Student: A tyrosine on a strand, beside a lysine-rich loop, marks our site on the addiction module toxin RelE from Puniceicoccales.

The target reads: MFTIYYDGEAETLIEELSAKARAEELNRDEKDLYRKIRKALQYLETNPRHPGLSSHEIDVLTEKYGVRIWESYLENKKAGARRMFWIYGPETKEITIVGIEKHPEPGRGFARVKLATKAIKRANDNQKRPKK

The starting minibinder, our first incumbent, reads: DKEFEKLFKKLSDYDPEEIKKHLPKFIAKIDEVAKKSPELAIKGFRYLVADGVPKSWIKEELARRFGGDKEKLELHERYAKQAFEEVVAEQ

Modelled complex:
């Protein structure tokens, strides 16, 4: 079981959707997105390798940020399908959501993807610390 | 090359499992254009890497296709490495 944290704009989005859900103010598109996010988070919490997530490491983002960056799908894999980016950590049995974005255009890849960095920096620092 | 661009634009139509099934035809096209242009071959690998195709899947398919031809295997591995480095530098 993993404890799920959120960083940056992903945190803002999830907090806004949660507040709207409690107030019964979600519109149709927001209800759909929130449902998909909650389902994906349930899977991540219990099994990040769940087939429904199609989780894959994104090598170019891992190289850019210095920690393993994972992508999971929120919906069926079509052009514009939304993706959730996450890392293990910063601490043991934690997962941090660092981005929620649409799939990038062909040939441009993940060049325009910008991830939240607080948890990533902390995870990087943990990797560099000597163990006692 | 018109056929090259048409094929590689279809990458966004596939999920990761479908990309793995179609990877052999992308690698075959890269091998075909490599006869004419190292630059086109590297561009093909850039499409794959930029679209998030795992390096391990690319390496596995190169070994499957070119394992009997050490020179071709090493050449394509070099092109894939250069493509990865170029895409990362653009991040």
């Amino acid at each position: 079981m993993f404890t799920i944290y959120y960083d940056g704009e992903a945190e803002t989005l999830i907090e806004e959707l949660s507040a709207k859900a409690r107030a019964e103010e979600l519109n149709r598109d927001e209800k759909d997105l929130y449902r998909k996010i909650r389902k994906a988070l349930q899977y991540l919490e219990t099994n990040p390798r769940h087939p429904g997530l199609s989780s894959h490491e994104i090598d170019v983002l891992t190289e850019k940020y210095g920690v393993r960056i994972w992508e999971s799908y929120l919906e069926n894999k079509k052009a514009g399908a939304r993706r959730m980016f996450w890392i293990y950590g910063p601490e043991t049995k934690e997962i941090t959501i660092v981005g929620i974005e649409k799939h990038p255009e062909p040939g441009r890849g993940f060049a325009r993807v910008k991830l939240a960095t607080k948890a990533i920096k902390r995870a990087n620092d943990n990797q560099k610390r000597p163990k006692k | 090359d018109k056929e090259f661009e048409k094929l590689f634009k279809k990458l966004s139509d596939y999920d990761p499992e479908e990309i793995k099934k179609h990877l052999p035809k992308f690698i075959a096209k890269i091998d075909e254009v490599a006869k004419k242009s190292p630059e086109l071959a590297i561009k093909g690998f850039r499409y794959l890497v930029a679209d998030g195709v795992p390096k391990s899947w690319i390496k596995e398919e190169l070994a499957r296709r070119f394992g009997g031809d050490k020179e071709k295997l090493e050449l394509h591995e070099r092109y894939a490495k250069q493509a990865f480095e170029e895409v990362v530098a653009e991040q």

Tutor: Every structure and outcome here is computed, with no affinity measured. In the starting model, binder Pro16 lies against that tyrosine, target Tyr73. The binder's last helix covers target Asp59, Val60 and Glu63.

Student: Is the A50V variant better than the incumbent, worse, or the same?

Tutor: Worse, by prediction. Ala50, in the binder's third helix, shares a backbone hydrogen bond with target Phe110. With valine, no reliable pose emerges, so the contacts cannot say why.

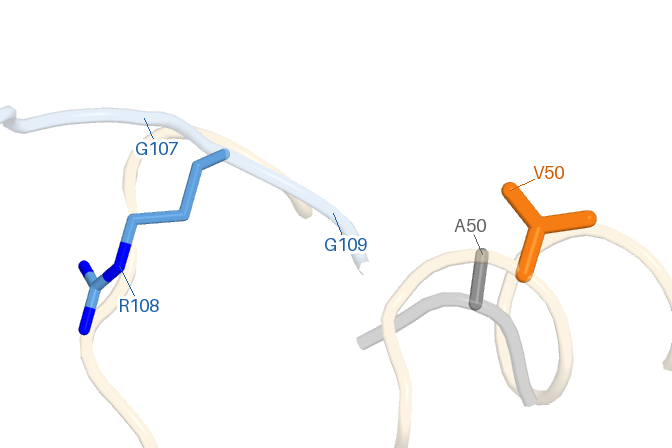
A50V near target Gly107, Arg108 and Gly109, with the old side chain gray, the new orange and target residues blue. Each close-up shows one of several predicted models, with close polar atoms joined by dashes; the discussion ignores those that don't recur across predictions.

Student: Would E17Y hurt how this binder sticks?

Tutor: Yes, it's predicted to hurt. Glu17, in the binder's second helix, has no lasting target contact, yet tyrosine leaves the placement uncertain. Perhaps its charge matters near the target's lysines.

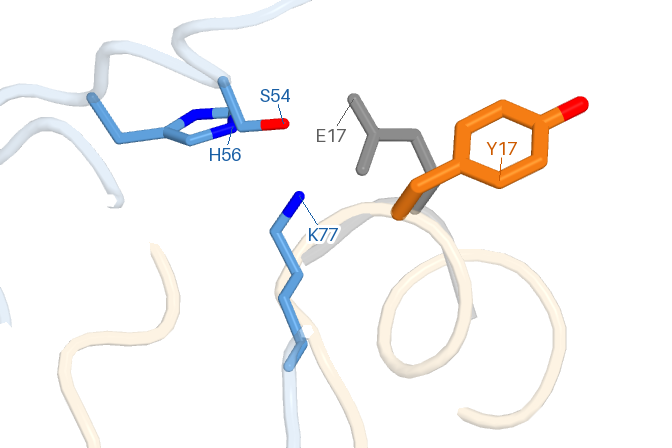
E17Y overlaid on the earlier pose, near target Ser54, His56 and Lys77.

Student: Would Q91E be preferred over the incumbent?

Tutor: Yes, it's predicted to bind better and becomes the incumbent. The binder's terminal glutamine touched target Lys64 and Ala111, hydrogen-bonding to the latter's backbone. Glutamate only grazes target Lys114, but the binder repositions: Glu17 forms a salt bridge with target Lys77 and Asp51 meets target Arg108, while Ser12 leaves target Pro106. Negative charge may suit these basic surroundings.

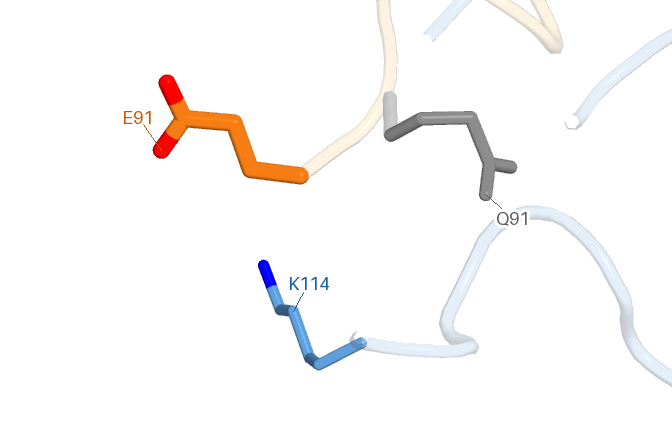
Q91E near target Lys114, with the old binder overlaid on the new pose.

Student: If we make V87L, do we lose affinity?

Tutor: Yes, predicted affinity falls. Val87, in the binder's last helix, rests against target Val60 and Ala111. Leucine keeps Val60 and gains a backbone hydrogen bond to target Lys64, but loses Ala111. The longer side chain may nudge the binder aside, since the Glu17 salt bridge and Ala50's backbone bond also go.

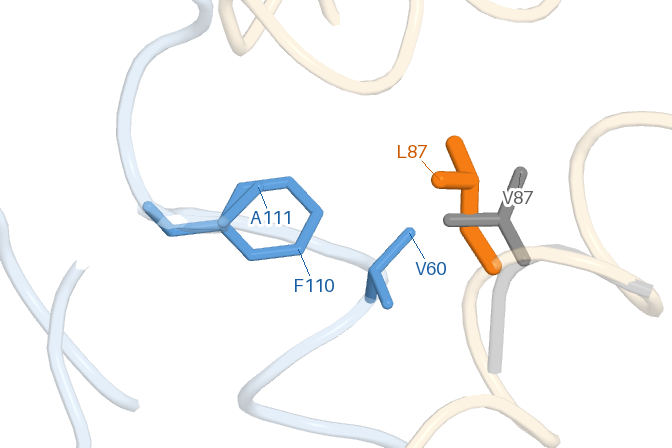
V87L near target Val60, Phe110 and Ala111.

Student: Relative to the incumbent, is D15R/P16I tighter or looser?

Tutor: Much tighter in the prediction, so both edits stay. Binder loop residue Asp15 just leaned on target Lys77. Arginine lies along target Tyr73, Asn76 and Lys78, hydrogen-bonding to Ser54 and the backbones of Glu75 and Lys77. Next door, isoleucine keeps proline's Tyr73 contact, trades Lys77 for target His56, and bonds to Tyr73 through its backbone, plausibly using the amide hydrogen proline lacks. Binder Glu17's salt bridge and Asp51's contacts disappear. We cannot divide the credit between these edits.

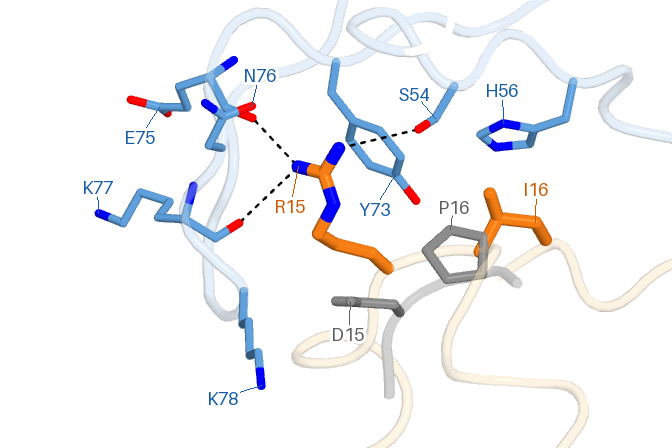
D15R/P16I near target Ser54, His56, Tyr73 and the Glu75–Lys78 stretch.

Student: What happens to binding if we go with R15K?

Tutor: Predicted binding gets weaker, so arginine stays. Lysine still reaches target Tyr73, Asn76 and the Glu75 backbone, but loses Ser54, Lys77 and Lys78. Positive charge alone seems insufficient: arginine's flat guanidinium can donate hydrogen bonds across a wider span.

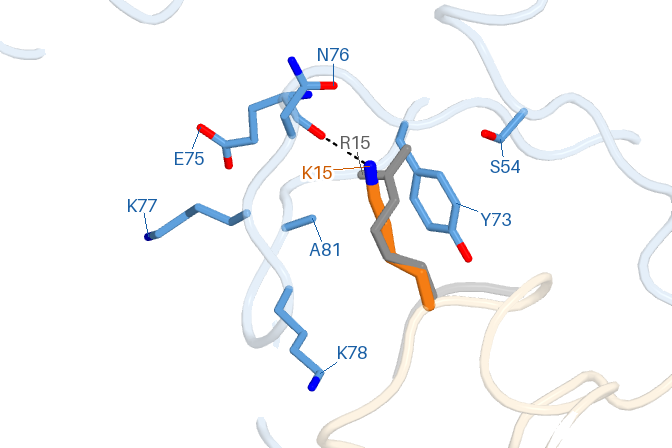
R15K near target Ser54, Tyr73, Glu75 and Lys77.

Student: Is D13K better, worse, or the same?

Tutor: About the same computationally, so we keep aspartate. At the end of the binder's first helix, it brushes target Lys78 and Ala79. Lysine settles against Ala79, and binder Glu18 gains a salt bridge to Lys78, without evident benefit.

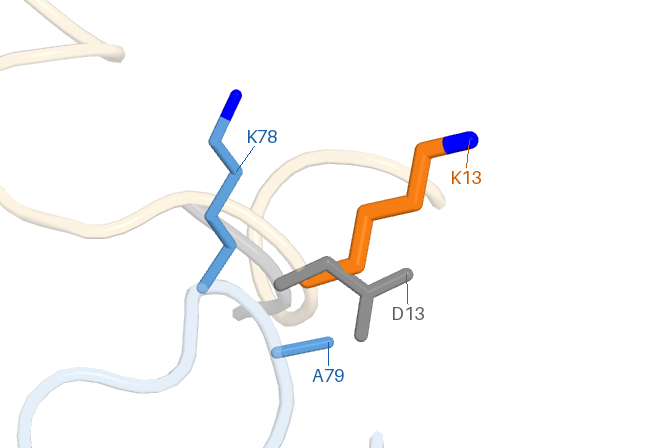
D13K near target Lys78 and Ala79.

Student: Would V88E hurt binding?

Tutor: Yes, it's predicted to hurt badly. Val88, in the binder's last helix, sits against target Val60 and Glu63; with glutamate, no dependable pose remains. A carboxylate probably clashes with both that hydrophobic surface and the neighbouring acid.

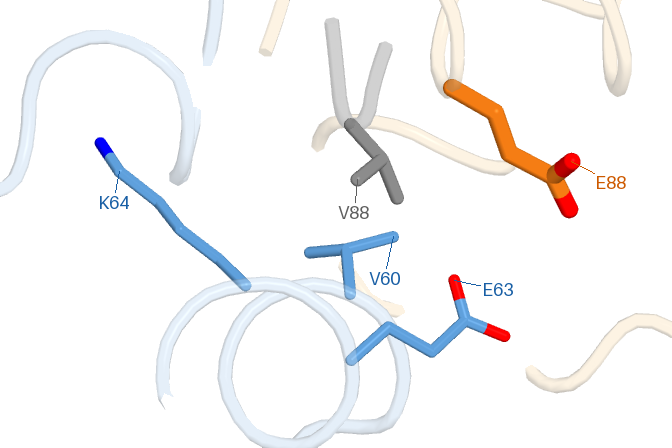
V88E near target Val60, Glu63 and Lys64.

Student: Would E17L/E90A be preferred?

Tutor: No, the incumbent is predicted to bind better. Binder Glu17 now hydrogen-bonds to target Ser54, which leucine's side chain cannot do. In the binder's tail, Ala90 preserves glutamate's backbone bond to target Lys64, and Ser12 picks up target Gly107. That makes position 17 the likelier culprit, though neither edit is isolated.

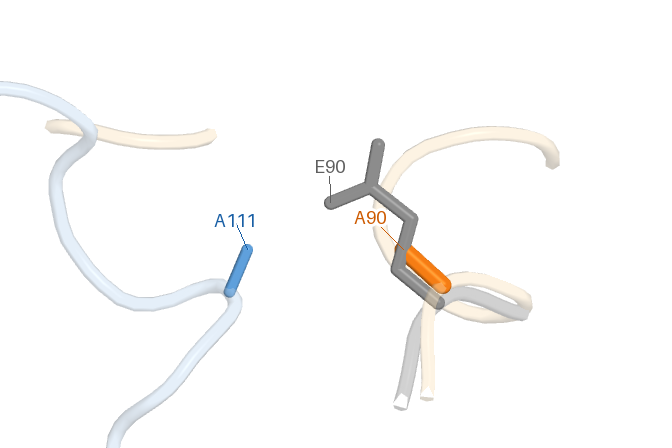
The E90A edit near target Ala111.

Student: If we make A50V on the present incumbent, do we lose affinity?

Tutor: No, we're predicted to gain it, and this variant takes over. Valine keeps the backbone bond to target Phe110 and adds nonpolar contact with it. Binder Lys9 and Asp13 gain backbone bonds to target Gly107 and Gly80, respectively, while Lys55 loosens against target Asp59 and Val88 leaves target Val60. The same edit did worse in the starting design; perhaps the intervening edits settle the binder where the extra bulk fits.

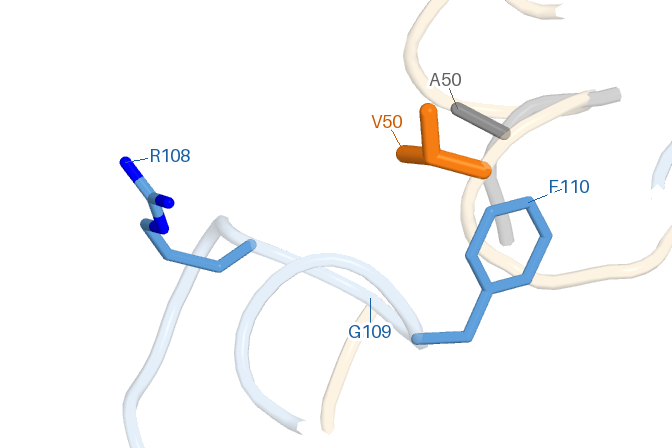
A50V near target Arg108, Gly109 and Phe110.

Student: Is E18Q tighter or looser?

Tutor: Neither; predicted affinity roughly matches the incumbent, which stays. Glu18, in the binder's second helix, touches target Lys78. Glutamine lets go, and binder Arg15 loses its backbone bond to that lysine. These contacts appear dispensable here.

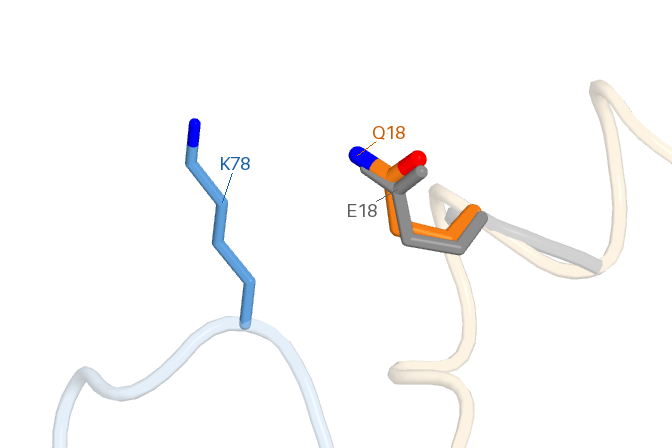
E18Q near target Lys78.

Student: What happens if we go with F84L?

Tutor: Binding weakens in the model. Phe84, in the binder's last helix, spans target Asp59, Val60 and Glu63, whereas leucine reaches only Val60. Binder Lys55 gains contact with Asp59 and a salt bridge to Glu63, apparently too little to replace the ring's broad coverage.

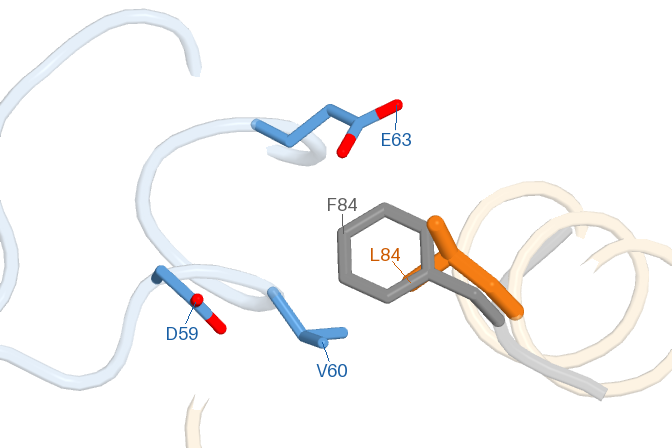
F84L near target Asp59, Val60 and Glu63.

Student: How does R15E compare: better, worse, or the same?

Tutor: Far worse, by prediction. Glutamate still touches target Tyr73 and Lys78 but loses arginine's hydrogen bonds. The binder moves, breaking its backbone bonds to target Gly107 and Gly80. Despite the nearby lysines, this spot seems to want a donor for its backbone oxygens, and glutamate offers acceptors.

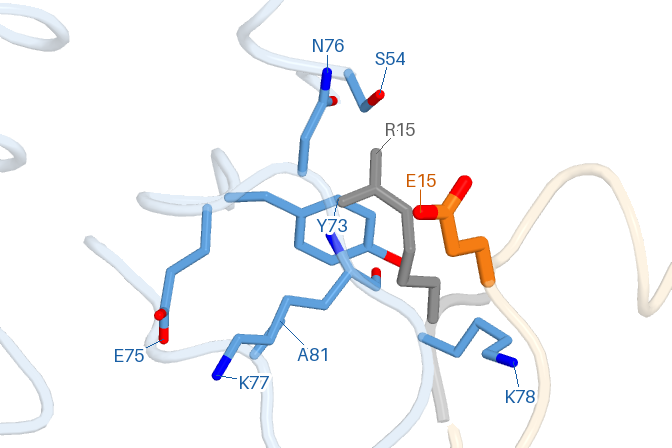
R15E near target Ser54, Tyr73, Glu75 and Lys78.

Student: Would E90S hurt?

Tutor: No, the predictions suggest no real effect, and the incumbent stands. This binder tail position bonds to target Lys64 through its backbone, which serine does too. That strengthens the suspicion that E17L caused the paired variant's setback.

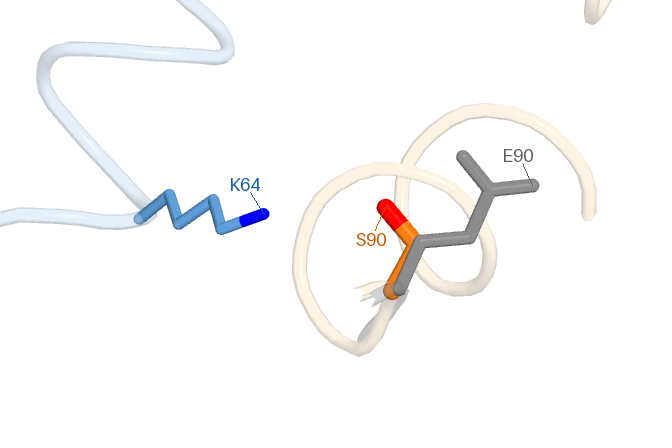
E90S near target Lys64.

Student: Would Y14F be preferred?

Tutor: No; neither is predicted to bind better, so tyrosine remains. Either residue in this binder loop rests against target Ala79 and bonds through its backbone to target Arg83. Binder Asp13 also gains contact with target Pro106. The tyrosine hydroxyl seems unnecessary.

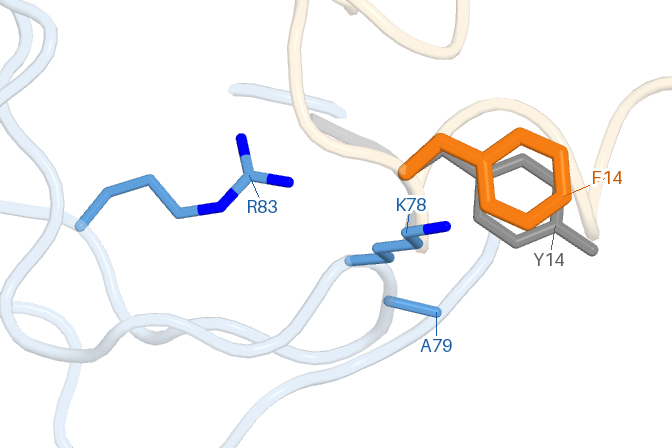
Y14F near target Lys78, Ala79 and Arg83.

Student: If we make D13I, do we lose affinity?

Tutor: Yes, modelled affinity falls. Isoleucine retains the backbone bond to target Gly80, but binder Lys9 loses target Gly107 and Arg15 loses its backbone bond to target Lys78. Binder Ile16 and Val50 gain contacts with target Tyr73 and Arg108, respectively, without compensating. Since lysine was tolerated earlier, branching or hydrophobicity may be the trouble, more than lost negative charge.

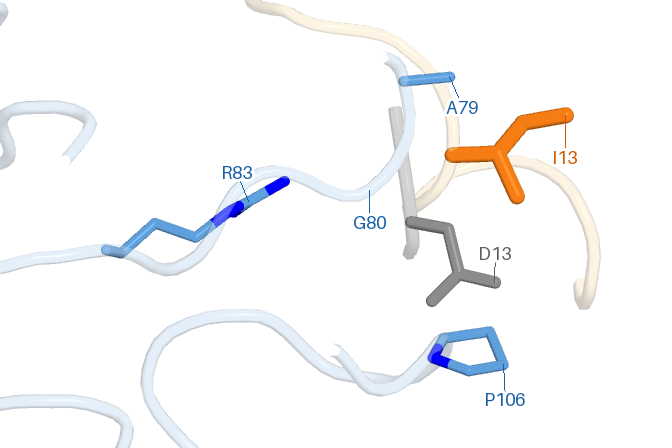
D13I near target Ala79, Gly80, Arg83 and Pro106.

Student: Is E91F tighter or looser?

Tutor: Looser, by prediction. The binder's terminal glutamate now only skims target Lys64, while phenylalanine lies against target Phe110 and Ala111. Binder Val88 takes over Glu90's backbone bond to Lys64, and Arg15 loses its backbone bond to target Lys78. As with glutamine, more contact here accompanies a poorer result, suggesting that charge matters more.

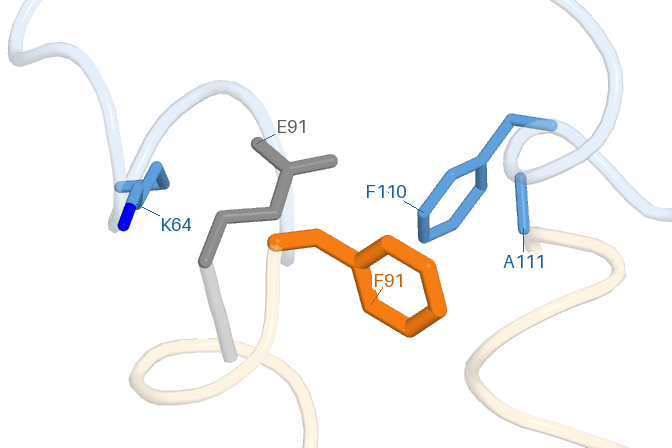
E91F near target Lys64, Phe110 and Ala111, with the old binder overlaid on the new pose.

Student: Which design is best overall?

Tutor: The one carrying D15R/P16I/A50V/Q91E. It is predicted to bind far better than the start, with a confidently modelled interface.

Its sequence is: DKEFEKLFKKLSDYRIEEIKKHLPKFIAKIDEVAKKSPELAIKGFRYLVVDGVPKSWIKEELARRFGGDKEKLELHERYAKQAFEEVVAEE

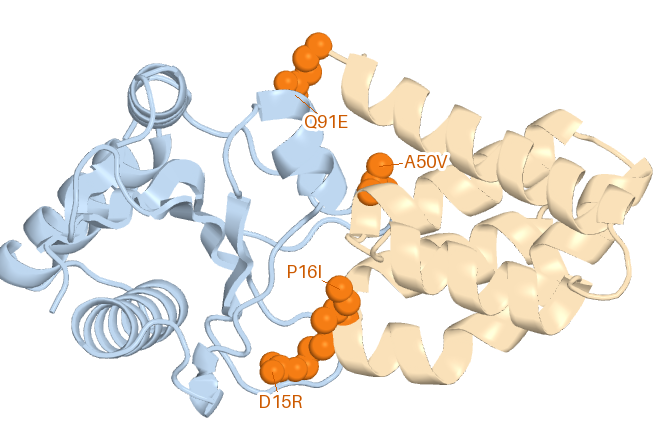
The final complex, target pale blue and binder pale orange, with changed side chains as orange spheres.

Student: So what does this target want from a binder?

Tutor: The predictions favor arginine at binder position 15, hydrogen-bonding to target Ser54 and the Glu75 loop, with its companion Ile16 beside target His56 and Tyr73. They favor nonpolar cover around target Val60 and Glu63: a broad ring at binder position 84, and valines at 87 and 88. Binder Val50 suits target Phe110 once the other edits are present, and glutamate is preferred at 91 and probably 17.

Binder positions 14, 18 and 90 tolerate the modest changes tried. The predictions argue most strongly against glutamate at 15 or 88, and also against lysine at 15, leucine at 84 or 87, and large hydrophobic side chains at 13, 17 or 91.